# Mutating a minibinder against a fungal ricin B lectin domain

The starting design was an 88-residue helical minibinder, modelled against a ricin B lectin domain-containing protein from Rhizoctonia solani.

Target sequence: MDFKGIFKISCVEDNLSLHAPMGAGPDFPGPSLECVPEHSQYTAFRVNKLGDDKYEIVSAQFSDYVISYLGHYTPVGDLPFLLQMMPKSWEDYGKDKVYTEWAIEQAGSGEYNIRAASGPGDQYWTLHEGSHRHIKLDGLKGANSQKWRLVWVHDE

Starting design: SKEEDANRTPEEAEELKQLIIRAARRLIELIEEYEGYAKIFEAAVKAGDKAKADDADDLLIITGVHIATYINPLEGMIEKYTNWLEAQ

A model of the two together, with the target as the first chain:
């Protein structure tokens, strides 16, 4: 199945909506992604196919910002891999690799696992179970926190 | 490259300078937030309040990642701006 167009994305766990809290205009770099129970703004994403079953996922409102994660960051050491909206211009200044390519794999009827298509190891979108519902990357566990629905809204 | 950096117009260099200043201000705010969450975490652990400690720990992780992502491009921005300055 090929994904194309504008989607709303939600986690099966607690049926929470993916949200990029960009505010009136994004700063540099952008915010961490989170899931929220209700959505009115910054919950729509453009899914672009890059070939080889890889996708780029971009804010529908701020097209210069992509869903990404930072790999290893040397000055700070090992950090959890969290999903962050990063401006495409980050590559002009940053010294570490930013990963922006995703594989969308069937995990059930209308449910998908979303995996980093490049970078280290098995890294699946996983809704954090704490009170702050950020999105981390973790090994596949078959949990509802790793199952995502993509609901088509419109083209372009 | 040093050559590309040196070829910026004065207007482009000014924009880069302002981006550096804004990023530095945000980094200071993030460090202050981090310190605040660390104090909350320490107090919650001392009180045996697991729920509050776990909540503060989540905020420390999130804020720590943000600090790292601001530090990294800030070094690159400063390098490019100083390369332009040296070429003037």
């Amino acid at each position: 199945m090929d994904f194309k167009g504008i989607f709303k994305i939600s986690c099966v766990e607690d049926n929470l909506s993916l949200h990029a809290p960009m505010g009136a205009g994004p700063d540099f770099p952008g915010p961490s992604l989170e899931c929220v129970p209700e959505h009115s703004q910054y919950t729509a994403f453009r899914v672009n196919k890059l070939g080889d079953d890889k996708y780029e996922i971009v804010s529908a409102q701020f097209s210069d910002y992509v869903i990404s994660y930072l790999g290893h960051y040397t000055p700070v050491g090992d950090l959890p891999f969290l999903l962050q909206m990063m401006p495409k211009s980050w590559e002009d200044y940053g010294k570490d690799k930013v990963y922006t390519e995703w594989a969308i794999e069937q995990a059930g009827s209308g449910e998908y696992n979303i995996r980093a298509a490049s970078g280290p190891g098995d890294q699946y979108w996983t809704l954090h179970e704490g009170s702050h519902r950020h999105i981390k990357l973790d090994g596949l566990k078959g949990a509802n926190s790793q199952k995502w629905r993509l609901v088509w809204v419109h083209d372009e | 490259s040093k050559e590309e950096d040196a070829n910026r117009t004065p207007e482009e260099a000014e924009e880069l300078k302002q981006l550096i200043i804004r990023a530095a201000r945000r980094l200071i705010e993030l460090i202050e937030e981090y310190e605040g969450y660390a104090k909350i975490f320490e107090a919650a652990v001392k009180a045996g309040d697991k729920a509050k400690a776990d909540d503060a720990d989540d905020l420390l992780i999130i804020t720590g990642v943000h600090i790292a992502t601001y530090i990294n491009p800030l070094e690159g921005m400063i390098e490019k701006y100083t390369n332009w300055l040296e070429a003037q």

Binder helix 3 lay across a surface made mostly of loops. Its early turns met target H128, H132 and H134, its middle covered target L79, L82 and Q84, and its later turns reached the aromatic target residues F28, W90 and Y93. Helix 2 added contacts with target D27, F28 and Y93.

All structures and outcomes here were computed from predicted interfaces, not measured. Each variant was built on and compared with the template, the best design up to that point.

## A68I/T69I

Midway along helix 3, A68 touched target Y73, while T69 lay against target L70 and M86 and hydrogen-bonded to target Q84. Placing isoleucine at both positions was computed to be unfavorable. Both isoleucines met target Y73, but I69 had no hydroxyl to offer Q84. That loss may have mattered, although neither mutation was tested alone.

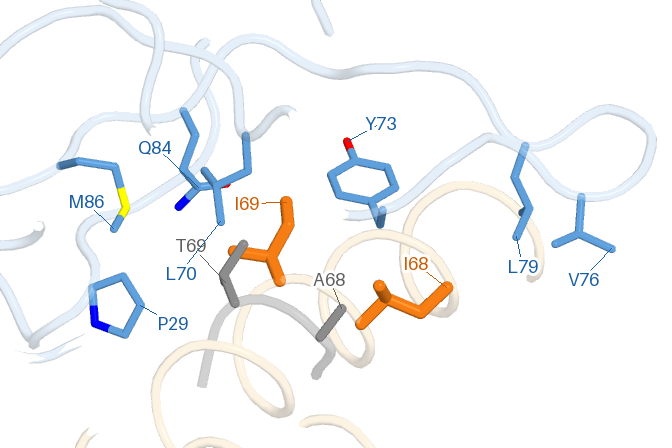
A68I/T69I near target Y73 and Q84, with old side chains in gray, new ones in orange and target residues in blue. Throughout, dashed lines are the polar contacts of just the one model drawn; the text follows the consensus of the predictions, so the two can differ.

## A68K/E79Q

Binder A68, beside target Y73, became lysine, and E79, which grazed target K95, became glutamine. The variant ranked lower. K68 met target L79 in place of Y73, and Q79 found no lasting partner. A long, charged side chain may have fitted poorly among those hydrophobic groups.

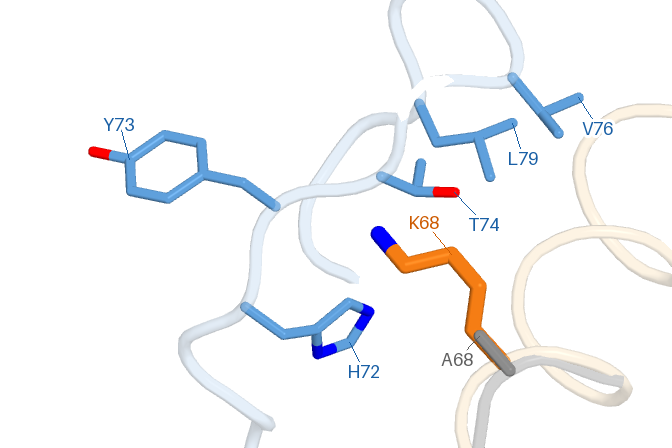
A68K beside target Y73, V76 and L79.

## D58E/H66R

In helix 3, D58 hydrogen-bonded to target H128 and touched H132, while binder H66 hydrogen-bonded to target S32. The double mutation was predicted to be advantageous and became the template. E58 rested against both histidines, R66 only brushed target S32, and new contacts formed farther along the helix, including binder I71 with target P75. Since the original hydrogen bonds disappeared, the gain may have come from how the helix settled.

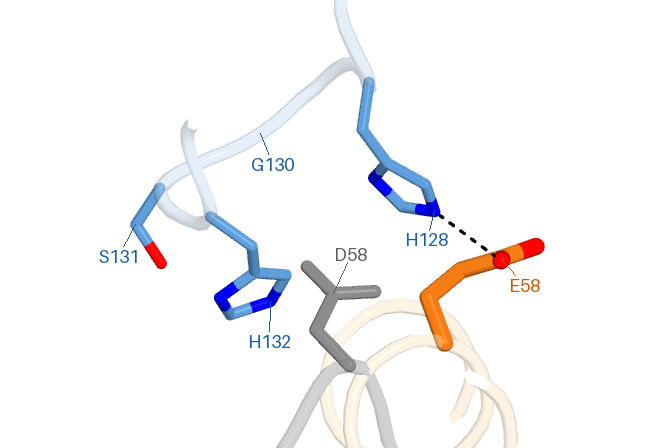
D58E beside target H128, S131 and H132.

## I62Y/M77L

Binder I62 sat against target H132 and H134, and M77, later in helix 3, against target F28 and Y93. Mutating both was predicted to be severely damaging. L77 kept the same partners, while Y62 added target L82 and a hydrogen bond to H128, which binder E58 no longer touched. The ring may have crowded the site, but the contacts did not explain so large a drop.

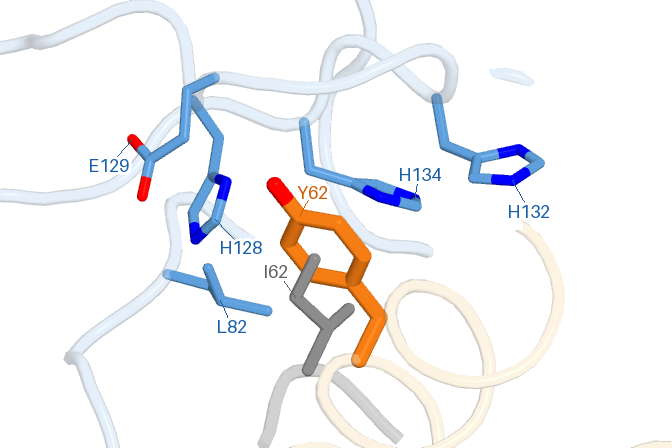
I62Y among target L82, H128, H132 and H134.

## L16E/R22Y

On helix 2, L16 leaned on target Y93 and R22 lightly touched target D27. These mutations were expected to reduce affinity. Y22 reached target F28, but E16 nearly lost Y93, and binder N72 lost hydrogen bonds to the target backbone. A carboxylate was probably a poor substitute for leucine against an aromatic ring.

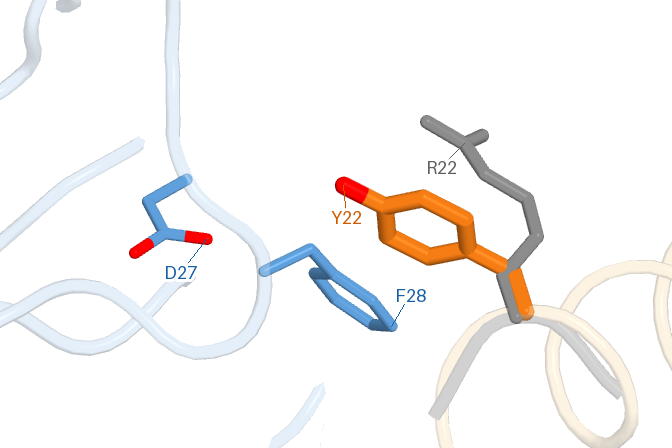
R22Y near target D27 and F28, with the old binder laid onto the new pose.

## A23E/N72G

A23 in helix 2 skimmed target F28, whereas N72 in helix 3 touched target W90 and hydrogen-bonded to target T74, K95 and D96. This pair ranked below the template. E23 settled against F28, but G72 kept only glancing contacts. Glycine removes the side chain and tends to destabilize helices, either of which could have contributed.

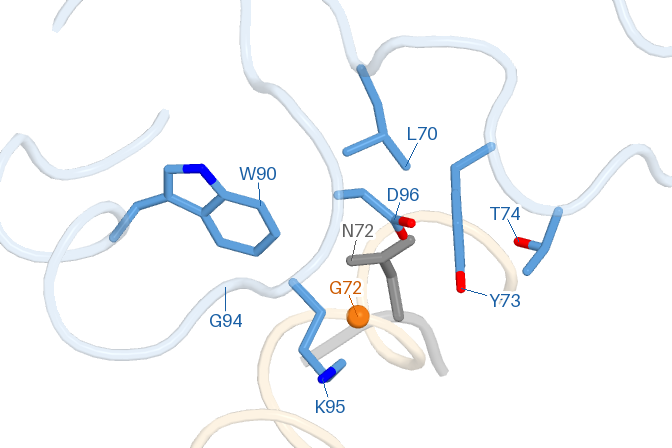
N72G near target T74, W90, K95 and D96.

## N72W/K80N

Here the hydrogen-bonding N72 became tryptophan, and binder K80, which lay on target Y93, became asparagine. The result was computed to be unfavorable. W72 touched a broad patch including target L70, W90 and V98, while N80 hardly reached Y93. Binder P73 lost target F28 and Y93, suggesting that the bulky indole disturbed neighboring packing.

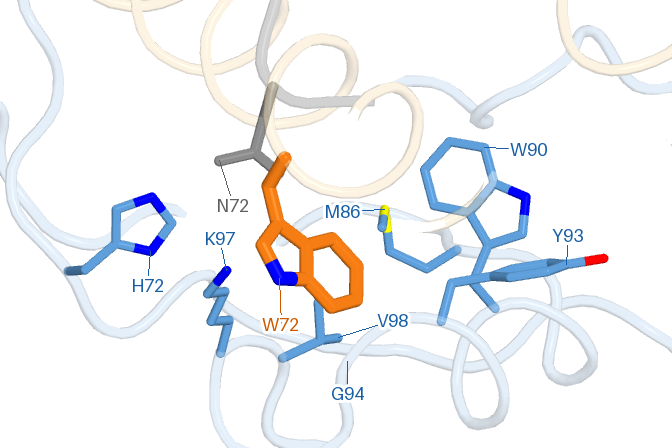
N72W near target W90, K97 and V98.

## R66E

Binder R66 made only marginal contact with target S32. Reversing its charge was predicted to be damaging. E66 was just as peripheral, although binder D55 lost its hydrogen bond to target H132. The local contacts offered no clear explanation.

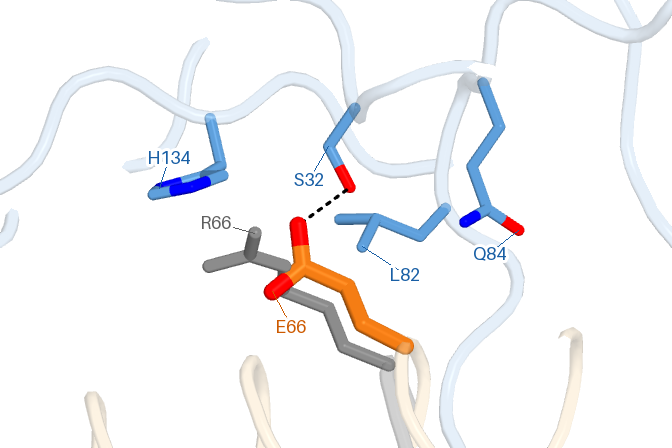
R66E near target S32, Q84 and H134.

## I62K

Binder I62, lying against target H132 and H134, was next changed alone to lysine. The variant ranked lower. K62 formed a salt bridge with target E34 but left the histidines, so the ion pair apparently did not repay the loss of compact hydrophobic packing.

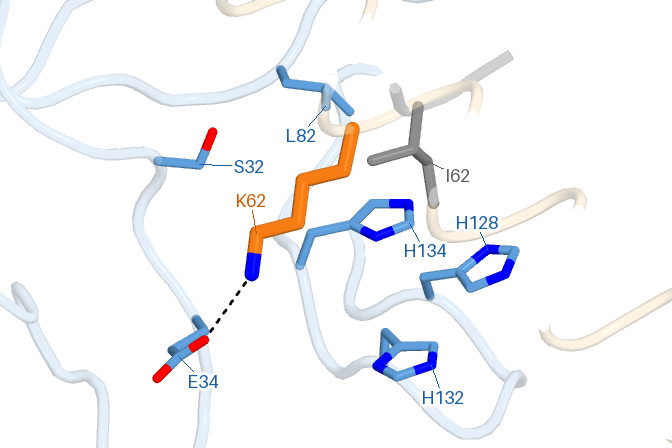
I62K near target E34, H132 and H134.

## P73Y

P73, within helix 3, faced target F28, W90 and Y93. Tyrosine there was expected to enhance affinity, and it was carried forward. The new ring gave up F28, kept W90 and Y93, and added target P29, M86 and G94. It probably filled this hydrophobic patch better, and removing proline may also have relaxed the helix.

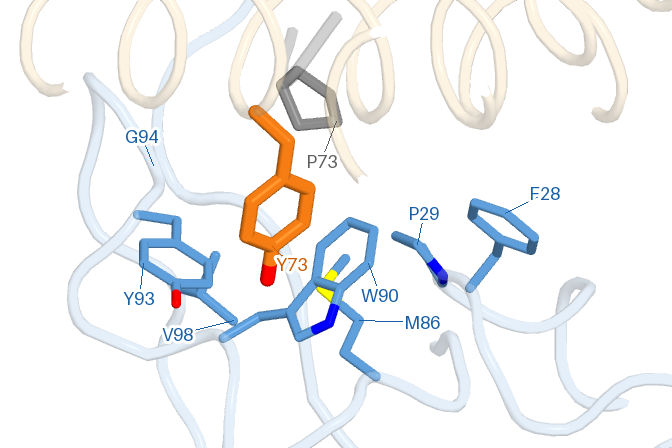
P73Y among target P29, M86, W90 and Y93.

## N72H

In the new template, N72 touched target L70 and G94 and hydrogen-bonded to the backbone of target K95 and D96. Histidine was predicted to be tolerated, with no clear gain, and was not adopted. Binder H72 met target L70, G94 and K97 without those bonds, implying that they were replaceable.

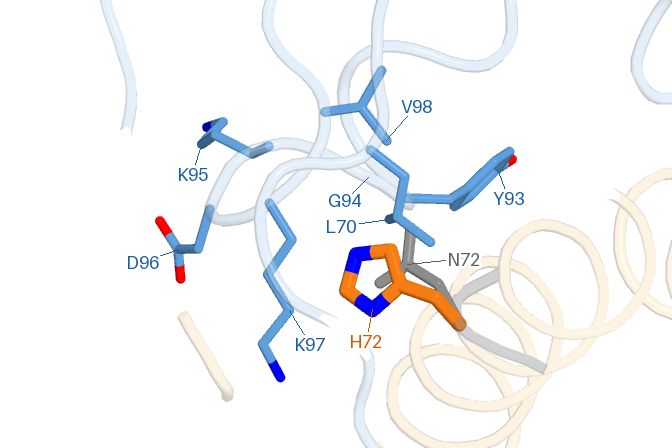
N72H near target L70, G94 and K97.

## M77F

Binder M77 rested on target W90 and Y93. With phenylalanine the design ranked about the same, so methionine stayed. F77 added target F28 while binder R22 lost it, perhaps an even exchange.

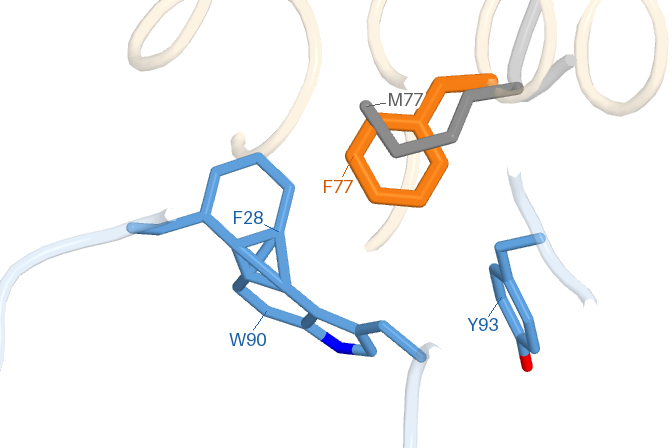
M77F beside target F28, W90 and Y93.

## N72V/Y73F

Binder N72 still bonded to the target backbone, and binder Y73 occupied the patch around target M86, W90 and Y93. Mutating them together was computed to be favorable, giving a new template. V72 touched target L70, Y73 and K97, while F73 exchanged target P29 for V98. Farther away, binder E58 gained a hydrogen bond to target H134. A more hydrophobic pair seemed to suit this surface, though neither mutation could be credited separately.

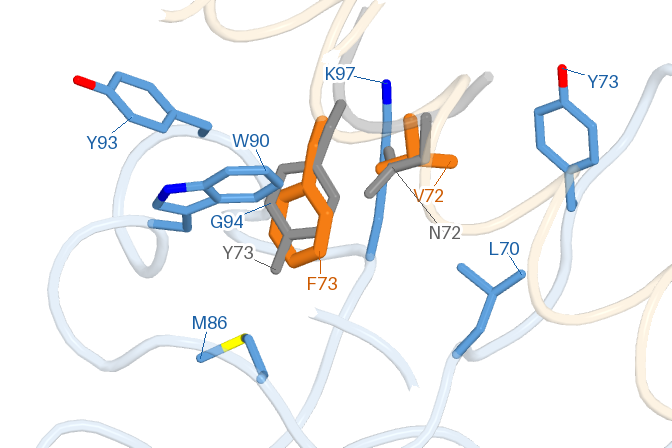
N72V/Y73F among target L70, Y73, W90 and Y93.

## D55F

Early in helix 3, D55 hydrogen-bonded to target S131 and H132. Phenylalanine was computed to be neutral, leaving the template unchanged. F55 lay against the same residues, so ring packing may have offset the lost bonds.

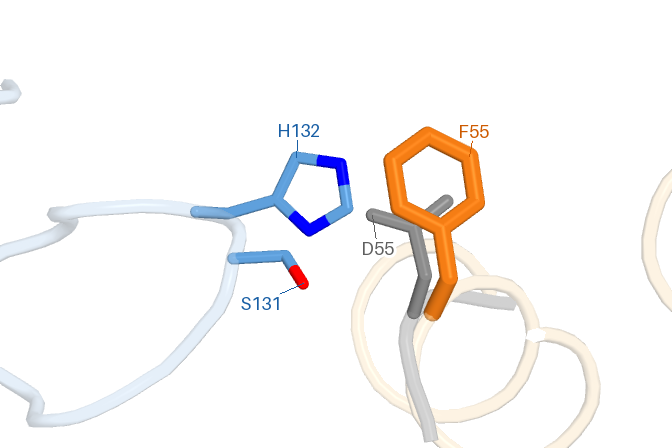
D55F beside target S131 and H132.

## F73W

Binder F73 contacted target M86, W90, Y93, G94 and V98. Enlarging it to tryptophan was expected to reduce affinity. W73 left M86, G94 and V98 for target D27, F28 and P29, and binder L19 lost target W90 and Y93. The indole was probably too large to sit where a single ring had fitted.

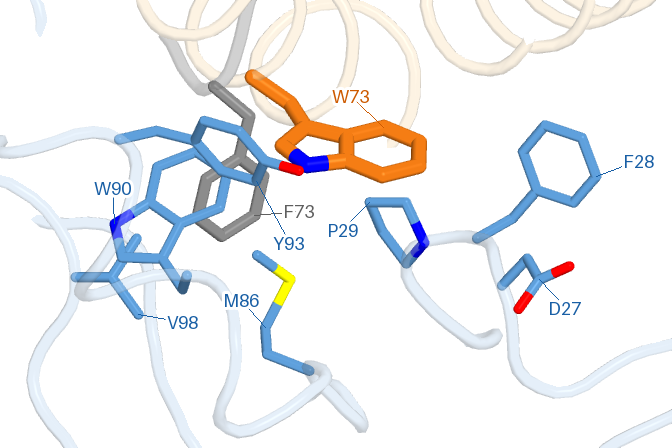
F73W near target F28, P29, W90 and Y93.

## D58E/H66R/N72V/P73F

The best design overall carried these four mutations. It ranked far higher than the start, and its interface was predicted with confidence.

Final design: SKEEDANRTPEEAEELKQLIIRAARRLIELIEEYEGYAKIFEAAVKAGDKAKADDADELLIITGVRIATYIVFLEGMIEKYTNWLEAQ

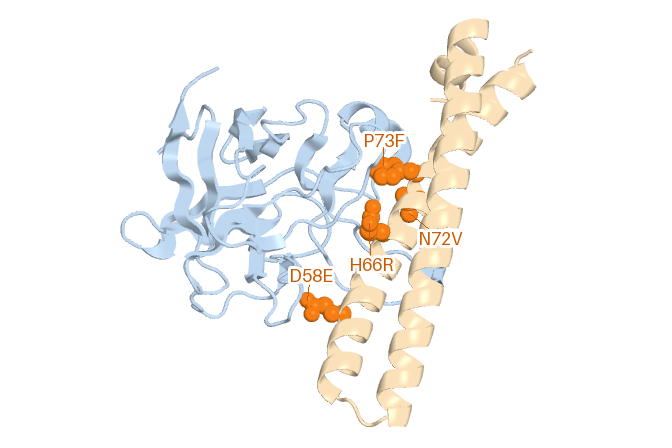
The final complex, with the target in pale blue, the binder in pale orange and the side chains of D58E/H66R/N72V/P73F as orange spheres.

## What the predictions favor against this target

Binder helix 3 carried most of the interface. The clearest preference was for a single aromatic ring at position 73, against target M86, W90 and Y93, over proline or tryptophan. Valine at 72 suited phenylalanine beside it, and binder L16, L19 and M77 completed the hydrophobic cover, with phenylalanine tolerated at 77.

Near the target's histidine-rich loop, the predictions favored keeping a compact, nonpolar I62 and pairing E58 with R66, while position 55 accepted aspartate or phenylalanine. Between the two patches, binder I61 and V65 supplied packing, A68 stayed small, and T69 kept its hydrogen bond to target Q84.

The predictions argued against lysine at binder position 62 and glutamate at 66. On the weaker evidence of paired mutations, they also discouraged tyrosine at 62, larger residues at 68, glycine or tryptophan at 72, and glutamate at 16.